The target is an EfeO-type cupredoxin-like domain-containing protein from bacteria.

Target sequence: MFNAIFVGMILSVAHAAPGPTTTETRHRVDLFATERGFEPDRIDVRRGEPIRLVVTRTTDKTCATAIVIKDLGIKRALPLNRPVVIDFTPTKTGELTYSCGMKMIGGVLLVQ

Starting nanobody sequence: QVQLQESGGGLVQAGGSLRLSCTTSGFTFSKYTGSWFRQAPGEEREFVGAISADGDETYYADSVKGRFTISRDNAKNTFYLQMNSLKTEDTAVYYCAAYRFSRDTGKKYEYWGQGTQVTVSS

Predicted complex (target, then binder):
Amino acid sequence: MFNAIFVGMILSVAHAAPGPTTTETRHRVDLFATERGFEPDRIDVRRGEPIRLVVTRTTDKTCATAIVIKDLGIKRALPLNRPVVIDFTPTKTGELTYSCGMKMIGGVLLVQ
Amino acid sequence: QVQLQESGGGLVQAGGSLRLSCTTSGFTFSKYTGSWFRQAPGEEREFVGAISADGDETYYADSVKGRFTISRDNAKNTFYLQMNSLKTEDTAVYYCAAYRFSRDTGKKYEYWGQGTQVTVSS
Repeated sequence: MFNAIFVGMILSVAHAAPGPTTTETRHRVDLFATERGFEPDRIDVRRGEPIRLVVTRTTDKTCATAIVIKDLGIKRALPLNRPVVIDFTPTKTGELTYSCGMKMIGGVLLVQ
Repeated sequence: QVQLQESGGGLVQAGGSLRLSCTTSGFTFSKYTGSWFRQAPGEEREFVGAISADGDETYYADSVKGRFTISRDNAKNTFYLQMNSLKTEDTAVYYCAAYRFSRDTGKKYEYWGQGTQVTVSS
């Protein structure tokens, strides 16, 4: 979910008109599948925090054509250079892993 | 002691074939993804392809799809790169590697061989 950005009165500055205020704020986390693996390979979040994970594969030289987050039951294809959005709110402390389909590369989302 | 050792490199004419072997010891290779990388002079090391621990899935870089095949023999702790229709652009040092990411613990394991030279002449 996007946070809307509001406005000023200055004619020469492009600005969005004030839209409906959303009350939901999601902690955006950018995740990349690169030749070196998932970057970052560690993400720190808090229990109960609404998360927007935005995953982009930036190379065709990786096995990471999908991302798996086993404990959330998530498997999503990662098309080249197209962001994939995964929204969730972690309910338990501990470690959630994310990996490619072949378990060659991965990382840890630590819920505190 | 963990070891990966490549063999089968050498000089070959363009259009020819080579088969590389990677023999592993000191770890349970059957739990690991096998992968091949290559590095040409003046270039960064590049991914060539990978084979899953049980051998059921393979993935190849676009530059080698249809020409290269990865296979494994877990009973021999060995995996292979069959390279067909070789081009001068395939000239590089080829490295085998073994990777494991544990979904249960988040631990990563990564072991590399020493490399074997492949030279493709026109």

Every structure here, and every gain or loss in binding, is a computational estimate rather than a measurement.

What does p.Thr105Ile do in the nanobody's CDR3, with residues numbered sequentially along each chain?

Prediction: It is expected to greatly destabilize the complex. Thr105 only grazes target Glu95, and with isoleucine the nanobody has no reliable modelled placement. So faint a contact does not explain the loss. The starting design remains the parent, the design each mutation is made on and compared with.

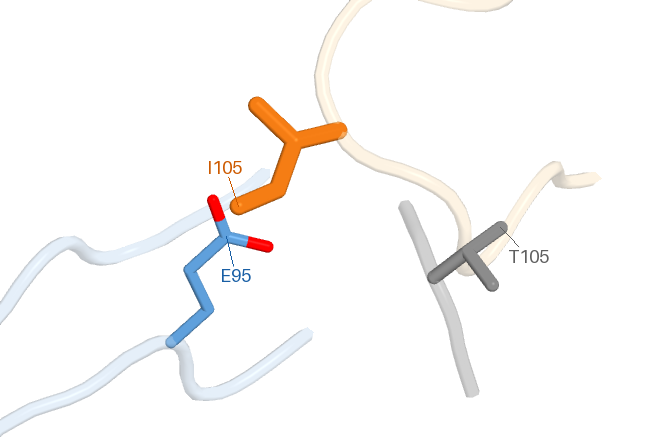
The p.Thr105Ile mutation overlaid on the parent's pose near target Glu95, with the old side chain gray, the new one orange and target residues blue. Here and below, any dashes link polar atoms that lie close in one sampled model; only those that persist from model to model count as bonds in the text.

How does p.Lys108His, also in CDR3, fare?

Prediction: This candidate is expected to be a much weaker binder. Lys108 forms a salt bridge with target Asp41 and hydrogen-bonds to the backbone of target Gly106. Histidine, shorter and mostly uncharged, probably cannot do the same, and no clear binding mode emerges.

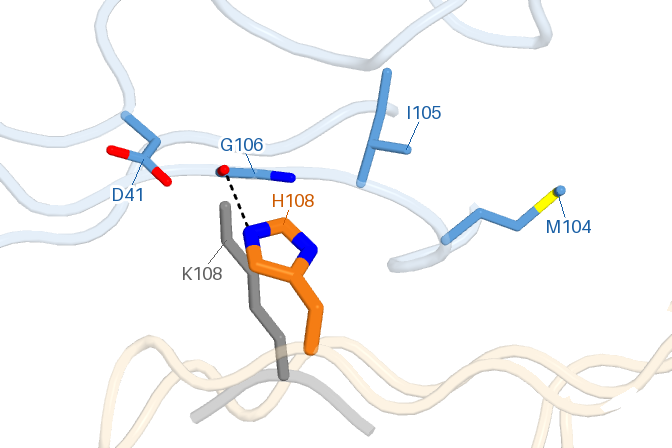
The p.Lys108His mutation beside target Asp41 and Gly106.

What follows from the CDR3 charge reversal p.Arg103Glu?

Prediction: It is predicted to stabilize the complex, and this candidate becomes the parent. Arginine sits close to the like charge of target Lys103, whereas glutamate forms a salt bridge with it. Hydrogen bonds to target Thr97 and Ser99 persist, while those to the backbone of target Cys100 and Gly101 disappear. Relief of the repulsion plausibly outweighs that loss.

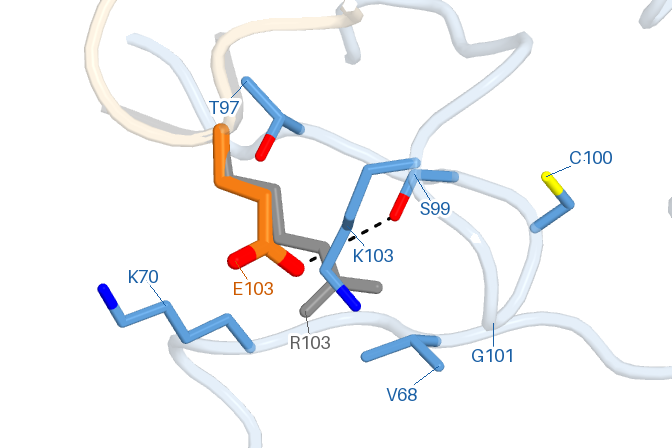
The p.Arg103Glu mutation among target Lys70, Thr97, Ser99 and Lys103.

What happens with p.Thr33Ile in CDR1?

Prediction: A much weaker binder is expected. Thr33 hydrogen-bonds to the backbone of target Met102 and rests against target Met104. The candidate cannot be placed with confidence, perhaps because the larger isoleucine crowds this target loop.

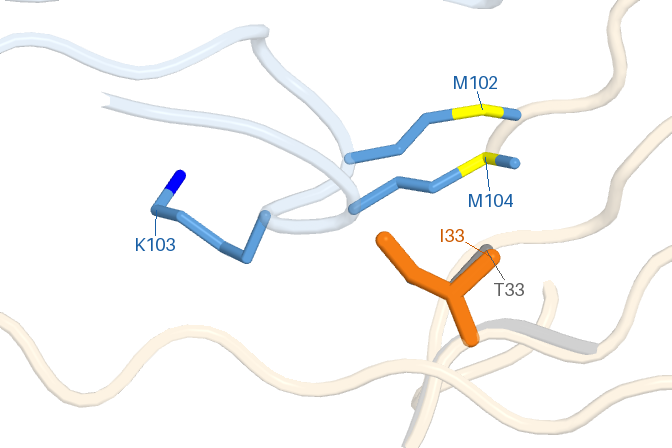
The p.Thr33Ile mutation overlaid on the parent's pose near target Met102 and Met104.

How does p.Ser35Thr + p.Phe101Val, spanning CDR1 and CDR3, compare with the parent?

Prediction: The pair is predicted to destabilize the complex severely. Ser35 merely brushes target Met104, but Phe101 lies across target Thr97, Ser99 and Ile105 through Gly107, and shares a backbone hydrogen bond with target Lys103. No dependable pose remains. Valine may cover too little of that surface, although the two mutations' effects cannot be separated.

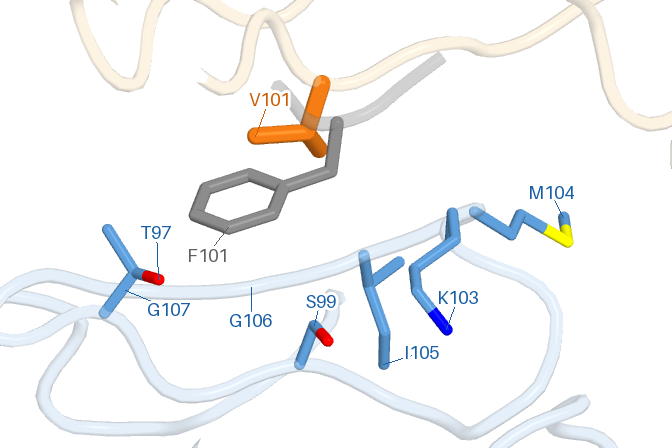
The p.Phe101Val mutation overlaid on the parent's pose near target Thr97, Ser99 and Gly106.

What about p.Phe101His on its own?

Prediction: This candidate is expected to bind far more weakly. Histidine keeps a flat ring, yet the model finds no convincing arrangement of the two proteins. Target Gly106 and Gly107 have no side chains to shield their strand, and that surface probably suits a hydrophobic phenyl ring better than a smaller, polar one.

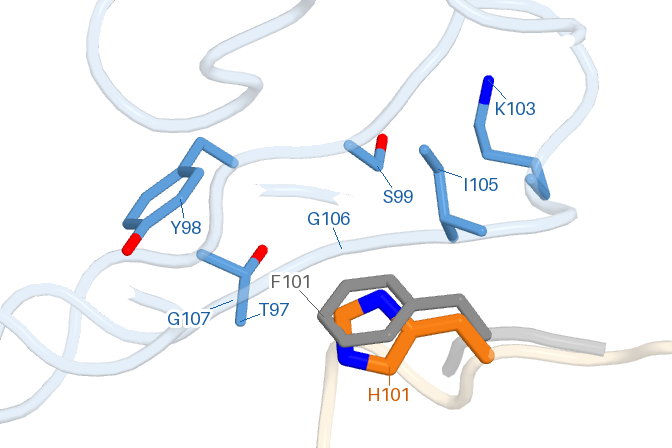
The p.Phe101His mutation overlaid on the parent's pose near target Ser99, Gly106 and Gly107.

Back in CDR1, what does p.Thr33Ala do?

Prediction: Strong destabilization is predicted. Alanine still touches target Met104 but lacks the hydrogen bond to target Met102. Target Met104 also loses the nanobody's framework residues Phe37 and Phe47 as partners and gains its Ala50. The loop appears to sit differently, though these changes alone may not explain the penalty.

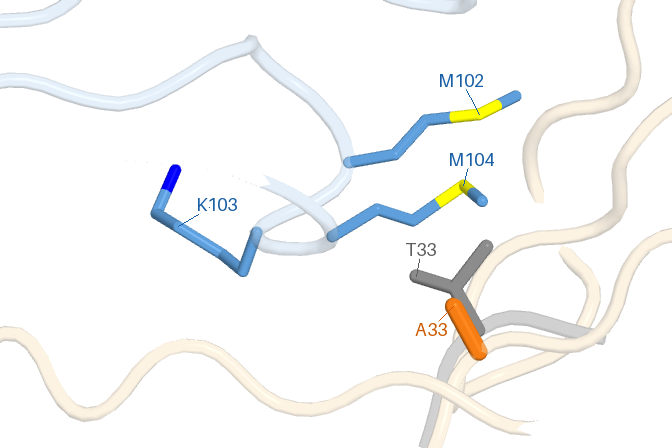
The p.Thr33Ala mutation beside target Met102, Lys103 and Met104.

How does the complex respond to p.Glu103Tyr in CDR3?

Prediction: It is expected to be far less stable. The parent's Glu103 pairs with target Lys103 and hydrogen-bonds to target Ser99, while the tyrosine candidate has no trustworthy pose. A bulky, rigid ring may fit poorly where a flexible polar chain can adapt.

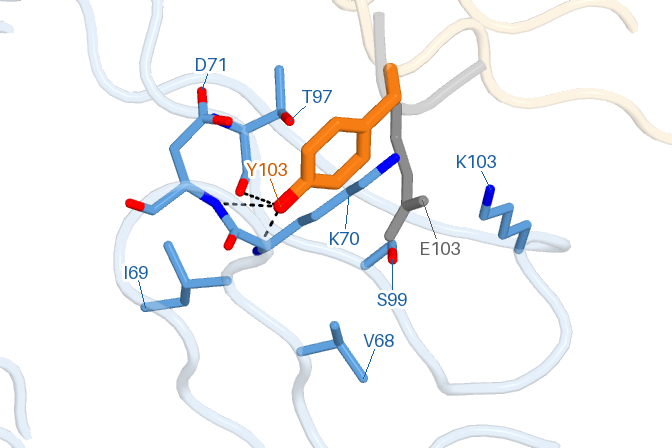
The p.Glu103Tyr mutation among target Val68, Lys70, Ser99 and Lys103.

What comes of exchanging CDR3 aromatics with p.Tyr99Trp?

Prediction: The candidate is expected to be a weaker binder. Both rings lie against target Met104, so the contacts do not explain the difference. The larger indole may simply fit less comfortably.

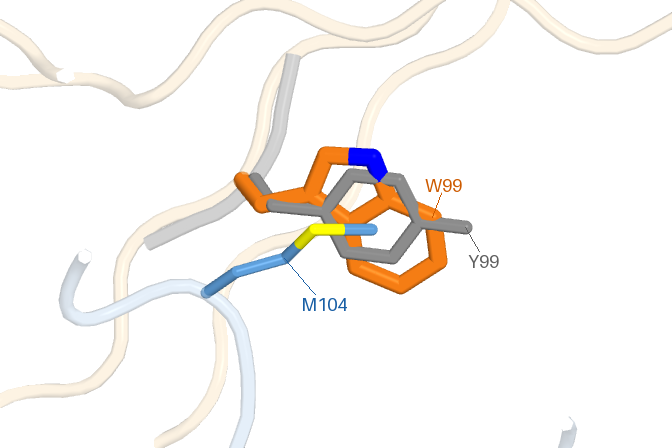
The p.Tyr99Trp mutation next to target Met104.

What is the effect of p.Thr105Gly in CDR3?

Prediction: It is predicted to destabilize the complex greatly. Glycine skims target Glu95 and Val108. Elsewhere, nanobody Glu103 gains a salt bridge with target Lys70, but nanobody Lys108 loses its salt bridge to target Asp41 and its hydrogen bond to target Gly106. Since isoleucine also fares badly here, threonine may help to shape CDR3.

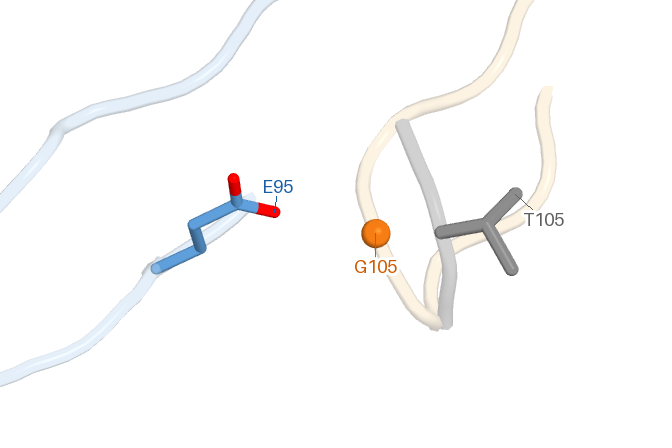
The p.Thr105Gly mutation next to target Glu95.

Where does the CDR3 pair p.Tyr99Gly + p.Glu103Ser lead?

Prediction: A far weaker binder is expected. Glycine removes the ring that meets target Met104, and serine is probably too short to reach target Lys103 as glutamate does. The candidate's placement is uncertain, and either mutation or both could be responsible.

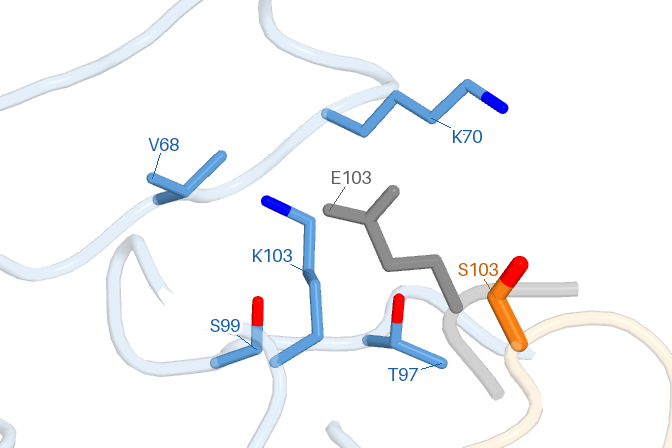
The p.Glu103Ser mutation overlaid on the parent's pose near target Lys70, Ser99 and Lys103.

What happens when p.Glu103Gln makes this CDR3 position neutral?

Prediction: The candidate is expected to be a stronger binder and becomes the parent. Glutamine gives up the salt bridge but still touches target Lys103 and keeps the hydrogen bonds to target Thr97 and Ser99. Nanobody framework residue Glu46 also gains contact with target Lys61. The series suggests that a flexible polar chain without positive charge matters more here than an ion pair.

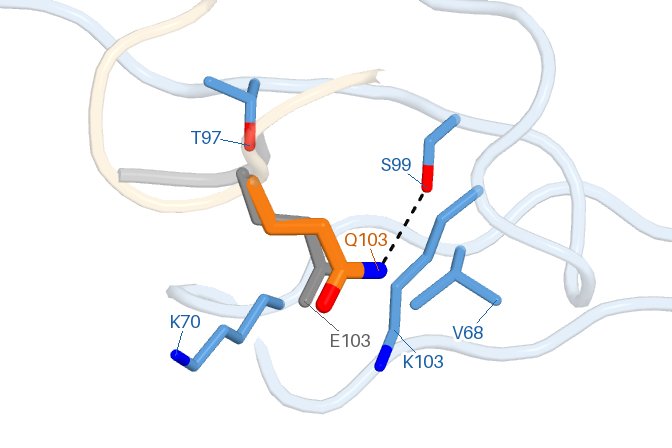
The p.Glu103Gln mutation among target Thr97, Ser99 and Lys103.

How does p.Thr33Pro + p.Tyr59Thr, in CDR1 and CDR2, fare?

Prediction: The pair is predicted to stabilize the complex, and both mutations carry forward. Pro33 keeps contact with target Met104 without the hydrogen bond to target Met102. Tyr59 hydrogen-bonds to the backbone of target Asp60 and touches target Thr62, Cys63 and Thr65, whereas the smaller Thr59 meets target Cys63 and Met102.

Target Met104 trades nanobody Phe37 and Phe47 for Ala50 and Phe101. Much of this also happens with p.Thr33Ala, so neither the Thr33 hydrogen bond nor those framework contacts seem indispensable. Proline's rigidity or the new fit of Thr59 may help, but neither is tested alone.

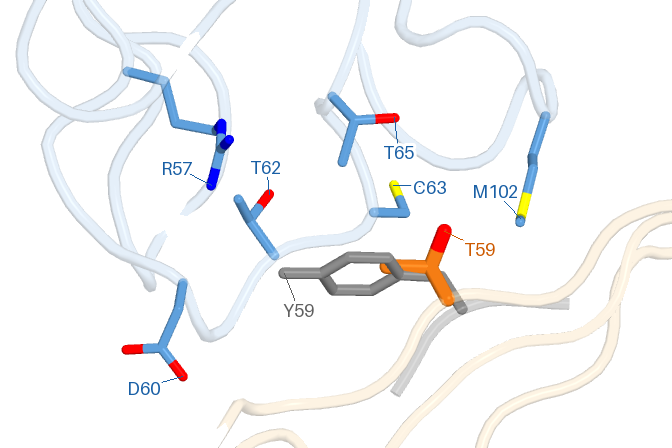
The p.Tyr59Thr mutation among target Asp60, Thr62, Cys63 and Met102.

What does adding a CDR3 side chain with p.Gly106Val do?

Prediction: It is expected to destabilize the complex. The nanobody's Gly106 only brushes target Thr97 and Val108. Valine settles against that Val108, but nanobody Gln103 loses its backbone hydrogen bond to target Thr97 and its contact with target Lys103. The branched side chain may nudge CDR3 out of position.

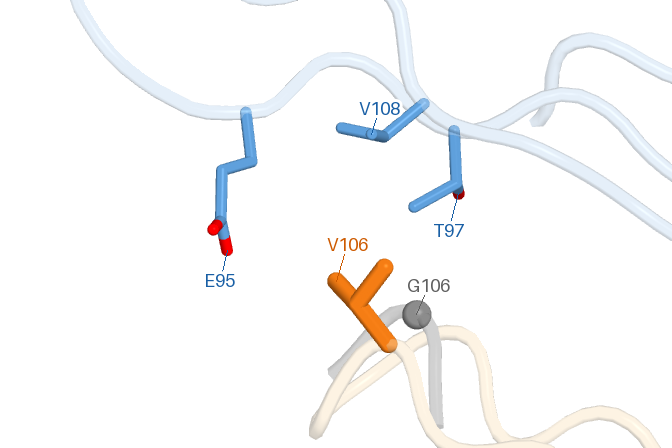
The p.Gly106Val mutation beside target Glu95, Thr97 and Val108.

What if p.Phe101Gln + p.Gln103Tyr switches the aromatic and polar positions in CDR3?

Prediction: Much weaker binding is expected. The pair removes the phenyl ring from target Gly106 and Gly107 and replaces the glutamine that hydrogen-bonds to target Ser99, and no credible pose results. This agrees with the single mutations at both positions, without showing each one's share.

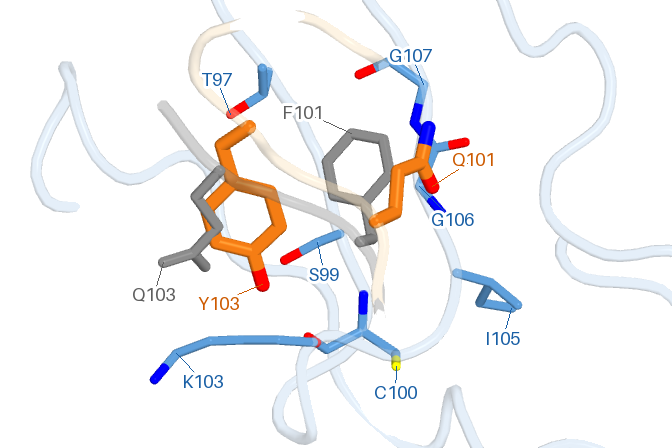
The p.Phe101Gln + p.Gln103Tyr pair overlaid on the parent's pose near target Thr97, Ser99 and Lys103.

How does p.Ala50Trp + p.Glu57Trp in CDR2 affect binding?

Prediction: It is predicted to destabilize the complex sharply, so the parent stays. Ala50 touches target Met104, and Glu57 touches target Met102. Aromatic rings often pair well with methionine, but this candidate cannot be positioned reliably. One or both tryptophans may be too large for the space.

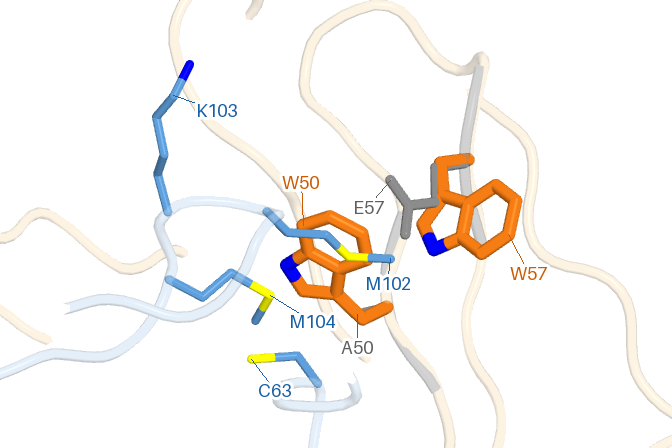
The p.Ala50Trp + p.Glu57Trp pair overlaid on the parent's pose near target Met102 and Met104.

The best design overall carries p.Thr33Pro + p.Tyr59Thr + p.Arg103Gln and is expected to be a much stronger binder than the starting nanobody.

Final sequence: QVQLQESGGGLVQAGGSLRLSCTTSGFTFSKYPGSWFRQAPGEEREFVGAISADGDETTYADSVKGRFTISRDNAKNTFYLQMNSLKTEDTAVYYCAAYRFSQDTGKKYEYWGQGTQVTVSS

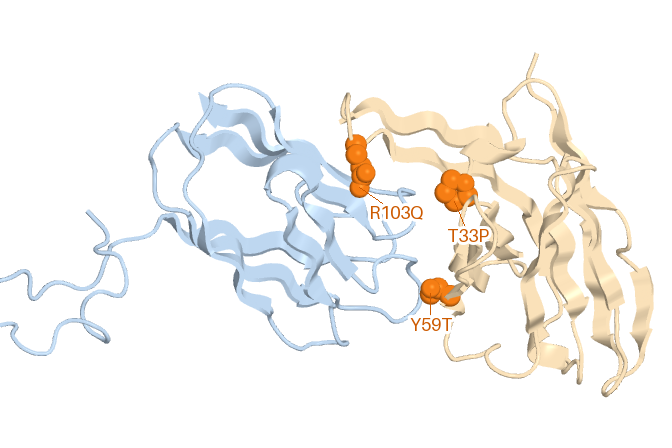
The whole final complex, with the target pale blue, the nanobody pale orange and side chains that differ from the start as orange spheres.

The predictions favor a binder that surrounds the target's Met102 to Met104 loop and lays CDR3 along the neighboring strands. Nanobody Pro33, Ala50, Tyr99 and Phe101 gather around target Met104, while Glu57 and Thr59 meet target Met102. Pro33 and Thr59 are favored as a pair, tyrosine is preferred to tryptophan at 99, and position 101 does best with a hydrophobic phenyl ring over target Gly106 and Gly107.

At nanobody position 103, the predictions favor a flexible, neutral side chain that hydrogen-bonds to target Ser99, with glutamine ahead of glutamate and glutamate ahead of arginine. Modelled salt bridges complete the interface, joining nanobody Glu46, Asp104 and Lys108 to target Lys61, Lys70 and Asp41, respectively, although only Lys108 is probed by mutation.

On the nanobody, the predictions argue against positive charge or tyrosine at 103, histidine at 101 or 108, isoleucine or alanine at 33, and paired tryptophans at 50 and 57. They also favor keeping its Thr105 and Gly106, which hardly meet the target but may hold CDR3 in the shape its other contacts need.